# Designing a minibinder for a DUF3859 domain-containing protein

The target is a DUF3859 domain-containing protein from uncultured Tateyamaria sp.

Target sequence: MGLRAAMALVLCGSAAQAQSAPDIAAPLFYLTHGINCVPKAGKVVTGQDTVDGEIIQYESKGLPILIQTTRVPAKVGISMMTAFGVHPDTPPGVLTATVTHPPMGAQNTTHQTWQIDIKGGDQKAMGYLLEDTFEEVTGPWVFTLHLEGAAVMRSVFSLVPPDDAPEVMDRCFPDVVPGS

Starting binder sequence: EALPEDEREELLVEQFLGELSPEDKREFYDVLSSNLSQAEKARRIFAIMRRAGIDPASSEEYKAMAKAVIARYLPALLDEIDFDKPLGEIDLDD

The two are predicted to dock like this:
């Protein structure tokens, strides 16, 4: 896909490959990534579509990752995220955040963009909470951050049918076979 | 009254960072930002802890602090580290 190939080229030179960690570059550094399905973790701020979407921001609290995986069941109630720190010598700045995903919703949206303020010493996460069934679209979800036009993070999650991610489903929905 | 475990861990991490010299804090973040394996990052962070006098063998508070730092910054290693050992004796696979 052109967007995926273009993003990979923009993130060249990062040592953090796509095995179990995202591609991330200074002044950001990797903390963790994965999924969470506990409703009280973190703050949901903005970031679901262009202006009014939701993002997950974690302040100085711990990181609520239940399972460190990039294989995400496409099930309402699951959030996927990549947590990063900002080197303390970093001047205040603004990240441009973009998520690219398969077409979803009535307008066949494939990408969403927002901005994240940062300063040295910050610890934040970029992610997406599946809140509605129209968001349960399988395929690659690619998260990128740019600082002053330079790519500083690329993180890829694979959304799969719930039956193809039983470990996450068992952890997140232990008492219920998902029927939704 | 006792804090929830996740809030106590956050306080321990903030206390750890507050005890580091400016040079050790810079090294801490340089290690995290490096291309080193998670195990090598842990070994370098343990060396920083020892220089700062944060020895898990000397108190339960320092052991809890070390656990909190690993849980926050190297969570994949949390179950692989025996915090009852001196930091210089912890053997991790690369």
């Amino acid at each position: 896909m052109g967007l995926r190939a273009a993003m990979a080229l923009v993130l060249c030179g990062s040592a953090a490959q796509a095995q179990s960690a995202p591609d991330i570059a200074a002044p950001l550094f990797y903390l963790t990534h994965g999924i969470n399905c506990v409703p009280k973790a973190g703050k949901v701020v903005t970031g679901q579509d262009t202006v009014d979407g939701e993002i997950i921001q974690y302040e100085s609290k711990g990181l609520p990752i239940l399972i460190q995986t990039t294989r995400v069941p496409a099930k309402v109630g699951i959030s996927m995220m990549t947590a990063f720190g900002v080197h303390p010598d970093t001047p205040p700045g603004v990240l441009t955040a973009t998520v690219t995903h398969p077409p979803m919703g009535a307008q066949n949206t494939t990408h969403q963009t927002w901005q994240i303020d940062i300063k040295g010493g910050d610890q934040k996460a970029m992610g997406y909470l599946l809140e509605d069934t129209f968001e349960e679209v399988t395929g690659p979800w690619v998260f990128t951050l740019h600082l002053e036009g330079a790519a500083v993070m690329r993180s890829v999650f694979s959304l799969v049918p719930p039956d193809d991610a039983p470990e996450v489903m068992d952890r997140c929905f232990p008492d219920v076979v998902p029927g939704s | 009254e006792a804090l929830p475990e996740d809030e106590r861990e956050e306080l321990l991490v903030e206390q750890f960072l507050g005890e580091l010299s400016p040079e050790d804090k810079r090294e801490f973040y340089d290690v995290l930002s490096s291309n080193l394996s998670q195990a090598e990052k842990a070994r370098r962070i343990f060396a920083i802890m020892r220089r700062a006098g944060i020895d898990p063998a000397s108190s339960e508070e320092y052991k809890a602090m070390a656990k909190a730092v690993i849980a926050r910054y190297l969570p994949a290693l949390l179950d692989e580290i025996d915090f009852d050992k001196p930091l210089g004796e912890i053997d991790l696979d690369d």

All structures and binding effects here are computed predictions, and none has been measured experimentally.

## The binder's helical surfaces

Is changing the binder's Glu10 to Gln and Arg72 to His likely to hurt the interaction?

Prediction: Yes, it likely hurts. The edits remove a negative charge from helix 1 and most of a positive one from helix 4. Neither this mutant nor the starting design has a reliable placement on the target, so contacts cannot explain the loss. The starting design remains the incumbent, our best so far.

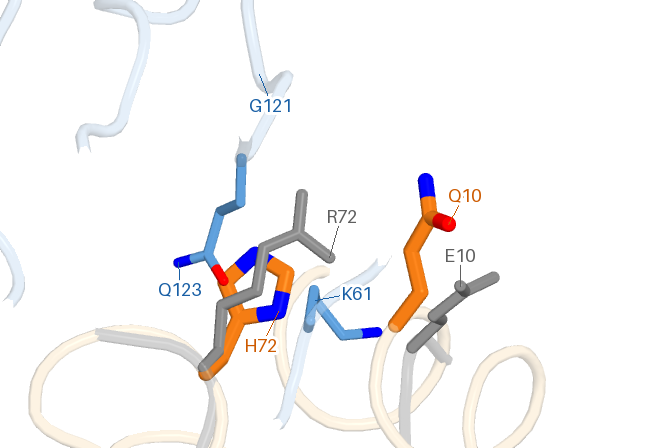
Arg72 to His and Glu10 to Gln, with the old binder overlaid on the new pose, old side chains in gray, new ones in orange, and target Lys61, Gly121 and Gln123 in blue. Each close-up shows one of several predicted models, with close polar atoms joined by dashes; the discussion ignores those that don't recur across predictions.

Does changing Glu10 to Val and Glu14 to Ile make this binder stickier?

Prediction: No, less sticky. Two acidic side chains about a turn apart on helix 1 become hydrophobic, but no convincing binding mode emerges.

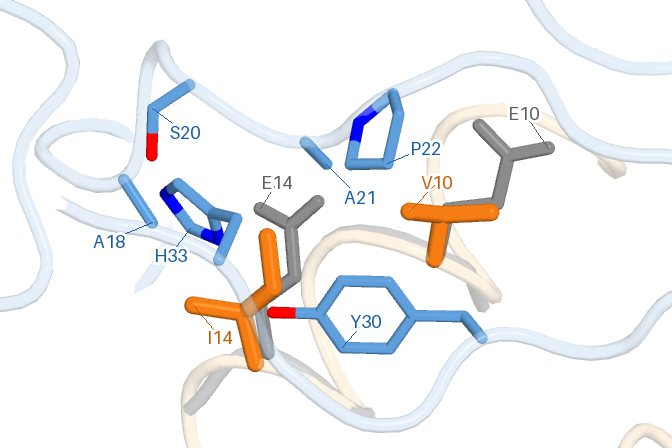
Glu14 to Ile and Glu10 to Val, overlaid in the new pose, with target residues including Pro22, Tyr30 and His33.

What is the verdict on the binder edit Glu10 to Tyr: a help, a hindrance, or neither?

Prediction: A hindrance. Tyrosine offers a ring for packing and a hydroxyl for hydrogen bonding, but the docking is too uncertain to assign either a partner.

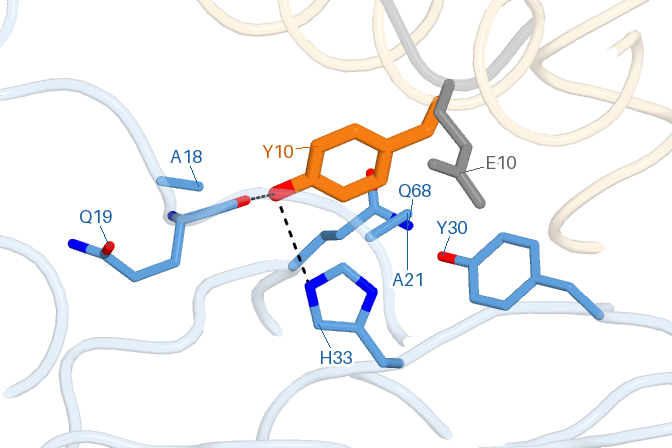
Glu10 to Tyr, overlaid in the new pose, with target residues including Tyr30, His33 and Gln68.

What's the likely effect of combining Glu10 to Tyr with Leu32 to Tyr in the binder?

Prediction: Likely a loss in binding. Adding aromatic rings to both helix 1 and helix 2 leaves the placement unresolved, and each edit's share of the loss is unknown.

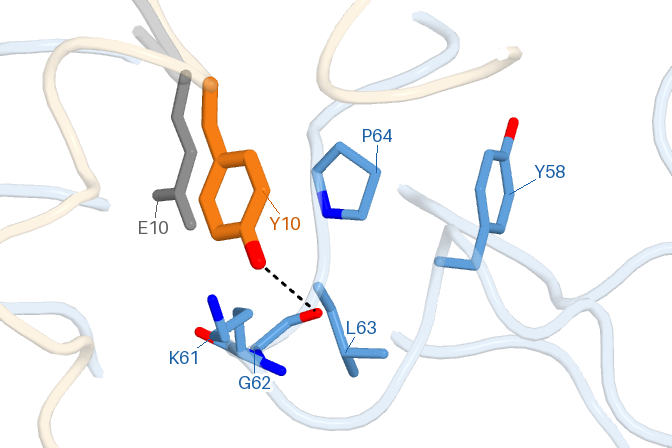
Glu10 to Tyr, overlaid in the new pose, with target residues including Tyr58, Lys61 and Leu63.

Is the binder's Leu32 to Ala mutant an improvement or a regression over the incumbent?

Prediction: A regression. Alanine removes most of a hydrophobic side chain from helix 2. That could cost useful packing, though there is no dependable pose to confirm it.

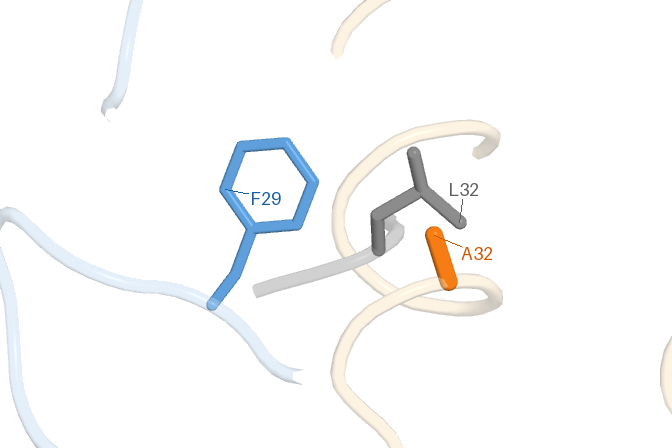
Leu32 to Ala, shown with target Phe29.

Is changing Glu14 to Ile and Ser33 to Gly likely to make the binder stickier?

Prediction: No, likely less sticky. The binder still has no clear place on the target. Glycine tends to destabilize helices, which is one possible cause, but neither edit is isolated here.

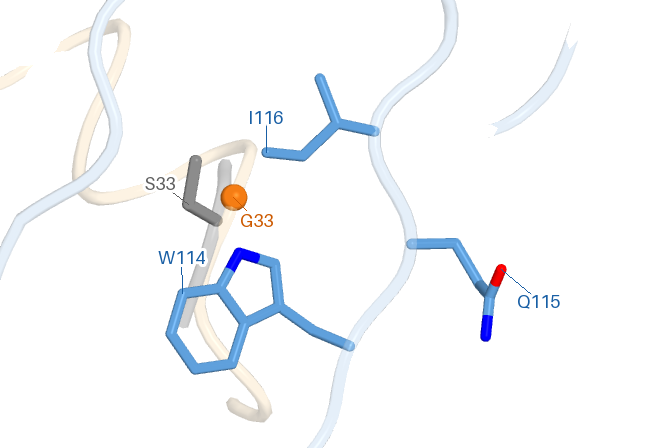
Ser33 to Gly, overlaid in the new pose, with target Trp114, Gln115 and Ile116.

Would changing the binder's Glu10 to Leu hurt the interaction?

Prediction: Yes, it probably would. Leucine suits helices, yet it fares worse than glutamate, as has every mutant touching this position. Perhaps the negative charge is useful, but the docking remains too uncertain to say why.

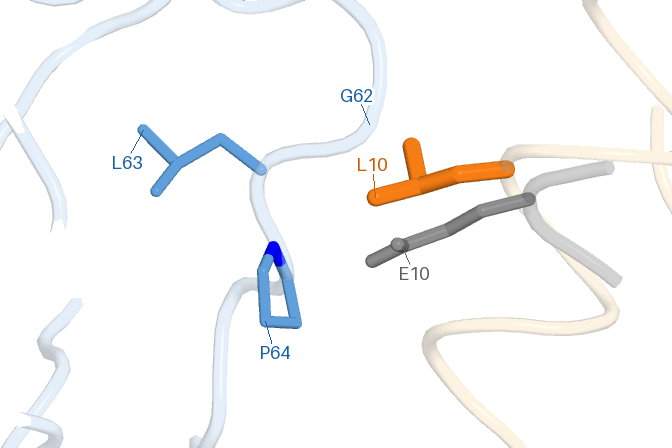
Glu10 to Leu, overlaid in the new pose, with target Gly62, Leu63 and Pro64.

Does Asp30 to Asn make this binder stickier?

Prediction: No, about equally sticky. The edit removes a charge from helix 2 while keeping nearly the same shape, and the placement stays ambiguous. The starting design is still the incumbent.

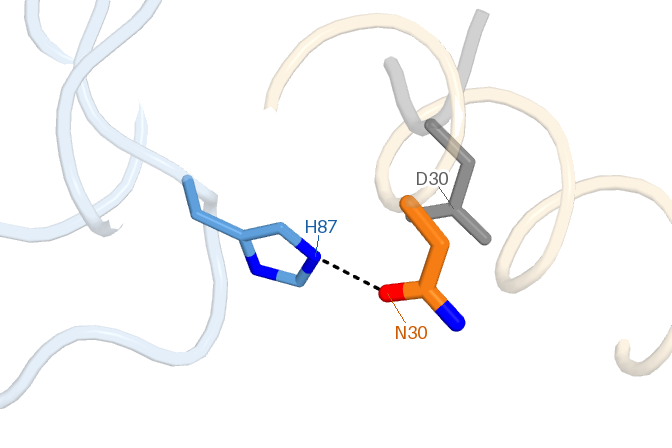
Asp30 to Asn, shown with target His87.

Taken together, are the binder edits Ser33 to Met and Arg72 to Asn a help, a hindrance, or neither?

Prediction: A large help. Where there was no reliable pose, there is now a defined interface. The binder's Met33, on helix 2, nestles against the target's strand residue Phe29 and loop residues Ala26, Pro27 and His87. On helix 4, Asn72 forms a hydrogen bond with target Gln123.

Methionine's long, flexible, nonpolar side chain plausibly fits this ring-rich patch better than small, polar serine, while asparagine's amide is a natural partner for glutamine. The edits arrive together, so neither gets sole credit. Both go into the new incumbent.

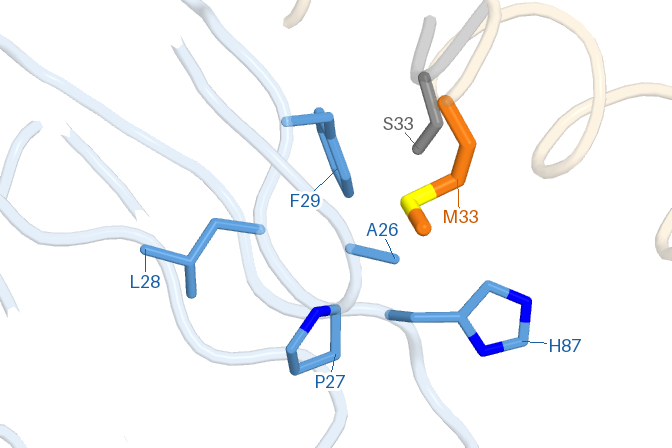
Ser33 to Met, shown with target Ala26, Pro27, Leu28, Phe29 and His87.

## Around the edge of the interface

What's the likely effect of the binder edits Asp6 to Asn and Ala71 to Leu?

Prediction: Likely a loss in binding. These positions, on helices 1 and 4, make no consistent contact with the target before or after, but the binder shifts its pose. An indirect effect is possible, perhaps from extra bulk beside its Asn72. Neither edit is kept.

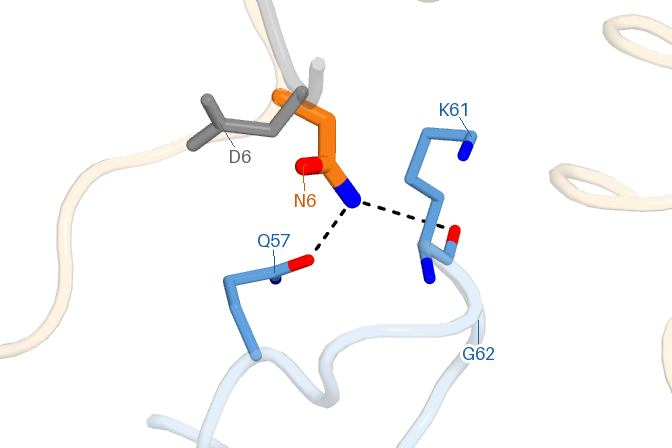
Asp6 to Asn, overlaid in the new pose, with target Gln57, Lys61 and Gly62.

Is the binder's Ile70 to Val mutant an improvement or a regression over the incumbent?

Prediction: An improvement. Neither side chain at this helix 4 position stays in touch with the target, so contacts do not explain the gain. Valine is one carbon smaller and might let the binder's helices settle differently. Val70 joins Met33 and Asn72 in the incumbent.

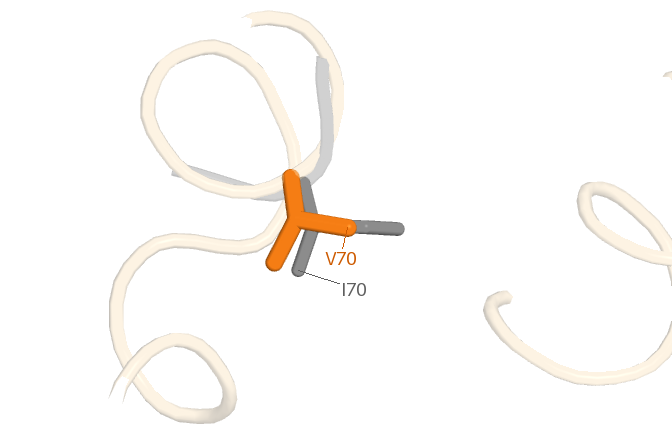
Ile70 to Val, with no target residue near enough to draw.

## Along the target from Ala26 to Thr32

Is Met33 to Asn likely to make the binder stickier?

Prediction: No, likely far less sticky. Methionine rests against target Ala26, Pro27, Phe29 and His87, whereas with asparagine the binder loses its well-defined placement altogether. A shorter, polar amide probably cannot cover this largely nonpolar patch. This single edit is direct evidence that Met33 matters in the model, and it stays.

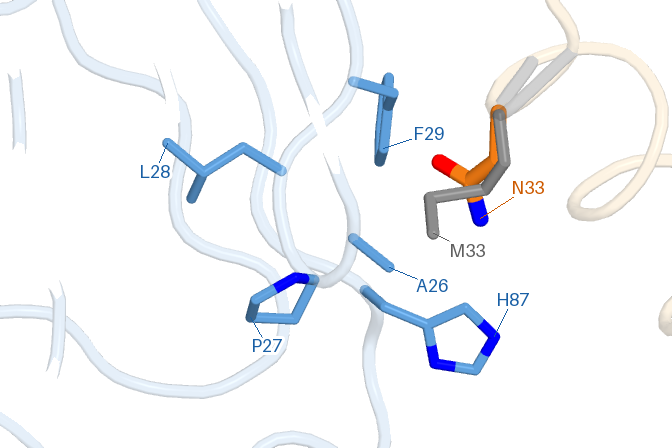
Met33 to Asn, overlaid on the earlier pose, with target Ala26, Pro27, Leu28, Phe29 and His87.

Are the binder edits Pro56 to Ser and Ala76 to Asn likely to hurt the interaction?

Prediction: No, they should help. On helix 5, Ala76 only grazes target Gln68. Asn76 packs against that residue and forms hydrogen bonds with target Tyr30, Thr32 and Gln68. Binder position 56 lies in a loop and has no lasting target contact as either proline or serine.

An amide can both donate and accept hydrogen bonds, which alanine's methyl group cannot. That offers a plausible explanation, although a contribution from Ser56 cannot be excluded. The incumbent takes both edits.

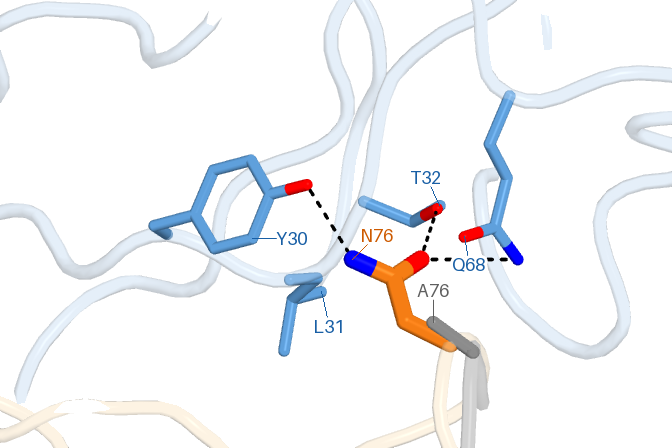
Ala76 to Asn, shown with target Tyr30, Leu31, Thr32 and Gln68.

Does changing the binder's Tyr29 to Phe and Leu32 to Phe make it stickier?

Prediction: No, much less sticky. In the incumbent, both helix 2 residues lean on target Phe29, and the binder's Tyr29 also meets target Pro88. The mutant no longer docks reliably. The missing hydroxyl at 29, the added bulk at 32, or both could be responsible, and both edits are dropped.

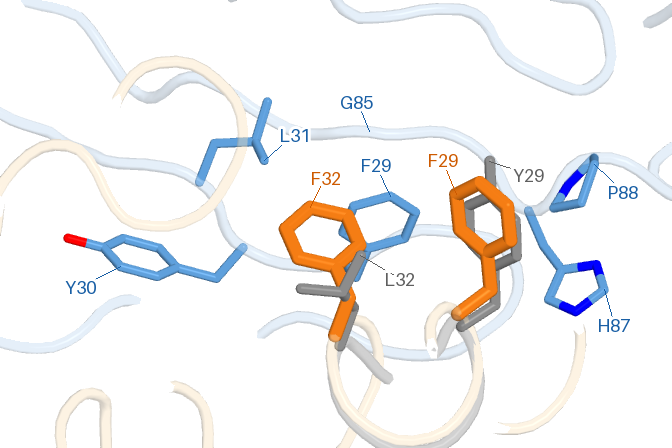
Tyr29 to Phe and Leu32 to Phe, overlaid on the earlier pose, with target residues including Phe29, His87 and Pro88.

What is the verdict on the binder edits Tyr29 to Asn and Asn76 to His: a help, a hindrance, or neither?

Prediction: A large hindrance. The placement again becomes uncertain. One edit removes the ring that lies against target Phe29 and Pro88. The other puts a larger ring in place of the amide at the position bonded to target Tyr30, Thr32 and Gln68. Either could unsettle the interface, and the incumbent stands.

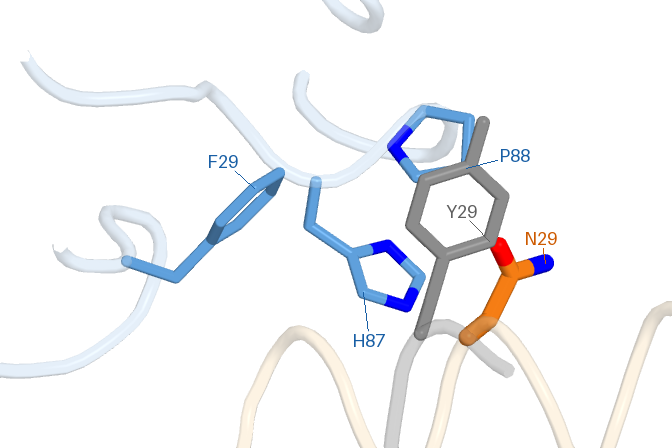
Tyr29 to Asn, overlaid on the earlier pose, with target Phe29, His87 and Pro88.

What's the likely effect of the binder edit Leu32 to Phe alone?

Prediction: Likely a large loss in binding. The new ring still meets target Phe29, as leucine does, so the contacts alone do not account for it. A larger, flatter side chain may simply fit the space poorly. This edit could also explain the loss when it was paired with Tyr29 to Phe, leaving the value of that hydroxyl unknown. Leu32 stays.

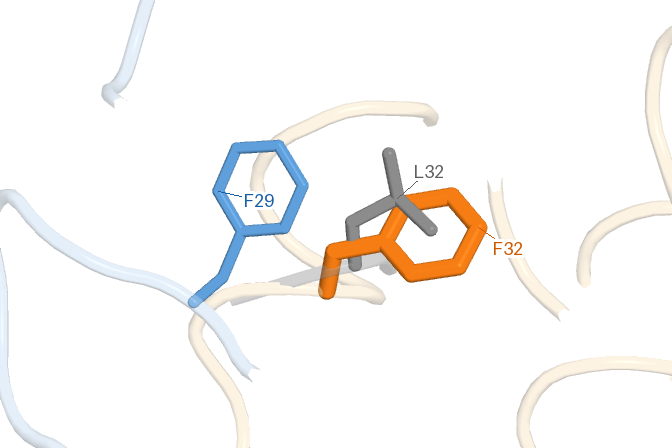
Leu32 to Phe, shown with target Phe29.

## The interface as a whole

The best design carries Ser33 to Met, Pro56 to Ser, Ile70 to Val, Arg72 to Asn and Ala76 to Asn. It is predicted to bind far better than the starting design, with a confidently modelled interface.

Final binder sequence: EALPEDEREELLVEQFLGELSPEDKREFYDVLMSNLSQAEKARRIFAIMRRAGIDSASSEEYKAMAKAVVANYLPNLLDEIDFDKPLGEIDLDD

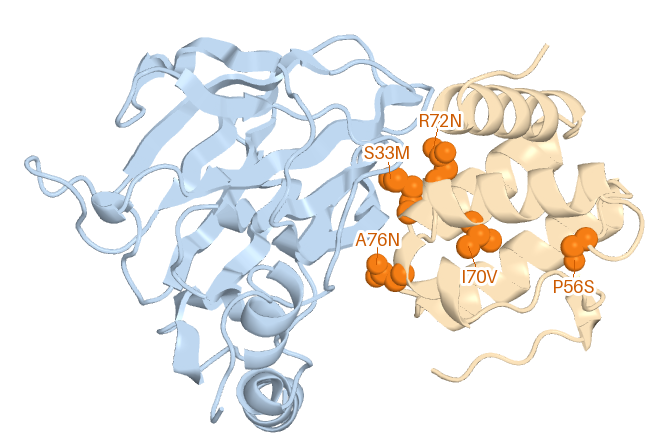
The whole final complex, with the target in pale blue, the binder in pale orange, and side chains that differ from the start as orange spheres.

The predictions favor a binder that surrounds the target's Phe29 with well-fitted nonpolar side chains. On helix 2, that means flexible Met33, which also reaches target Ala26, Pro27 and His87, medium-sized Leu32, and aromatic Tyr29, which also reaches target Pro88. The evidence is strongest for positions 32 and 33, since binder Tyr29 is never edited alone.

Beside that cluster, the predictions favor small, neutral amides: binder Asn72 facing target Gln123, and binder Asn76 facing target Tyr30, Thr32 and Gln68. Both enter through paired edits, so their individual worth is inferred. Unedited binder residues complete the modelled interface: Tyr73 meets target Phe29 and hydrogen bonds to Gln123, Gln38 lies against target Tyr30, and Pro75 against target Leu31 and Thr32. Outside the contacts, valine is preferred to isoleucine at binder position 70.

The predictions argue against a short polar residue at binder position 33, against shrinking Leu32 or making it aromatic, and against replacing Tyr29 and Asn76 together with asparagine and histidine. They also give no support to trading helix 1's acidic residues for neutral or hydrophobic ones. Nonpolar surface appears to pay off where its size and shape suit the patch around the target's Phe29.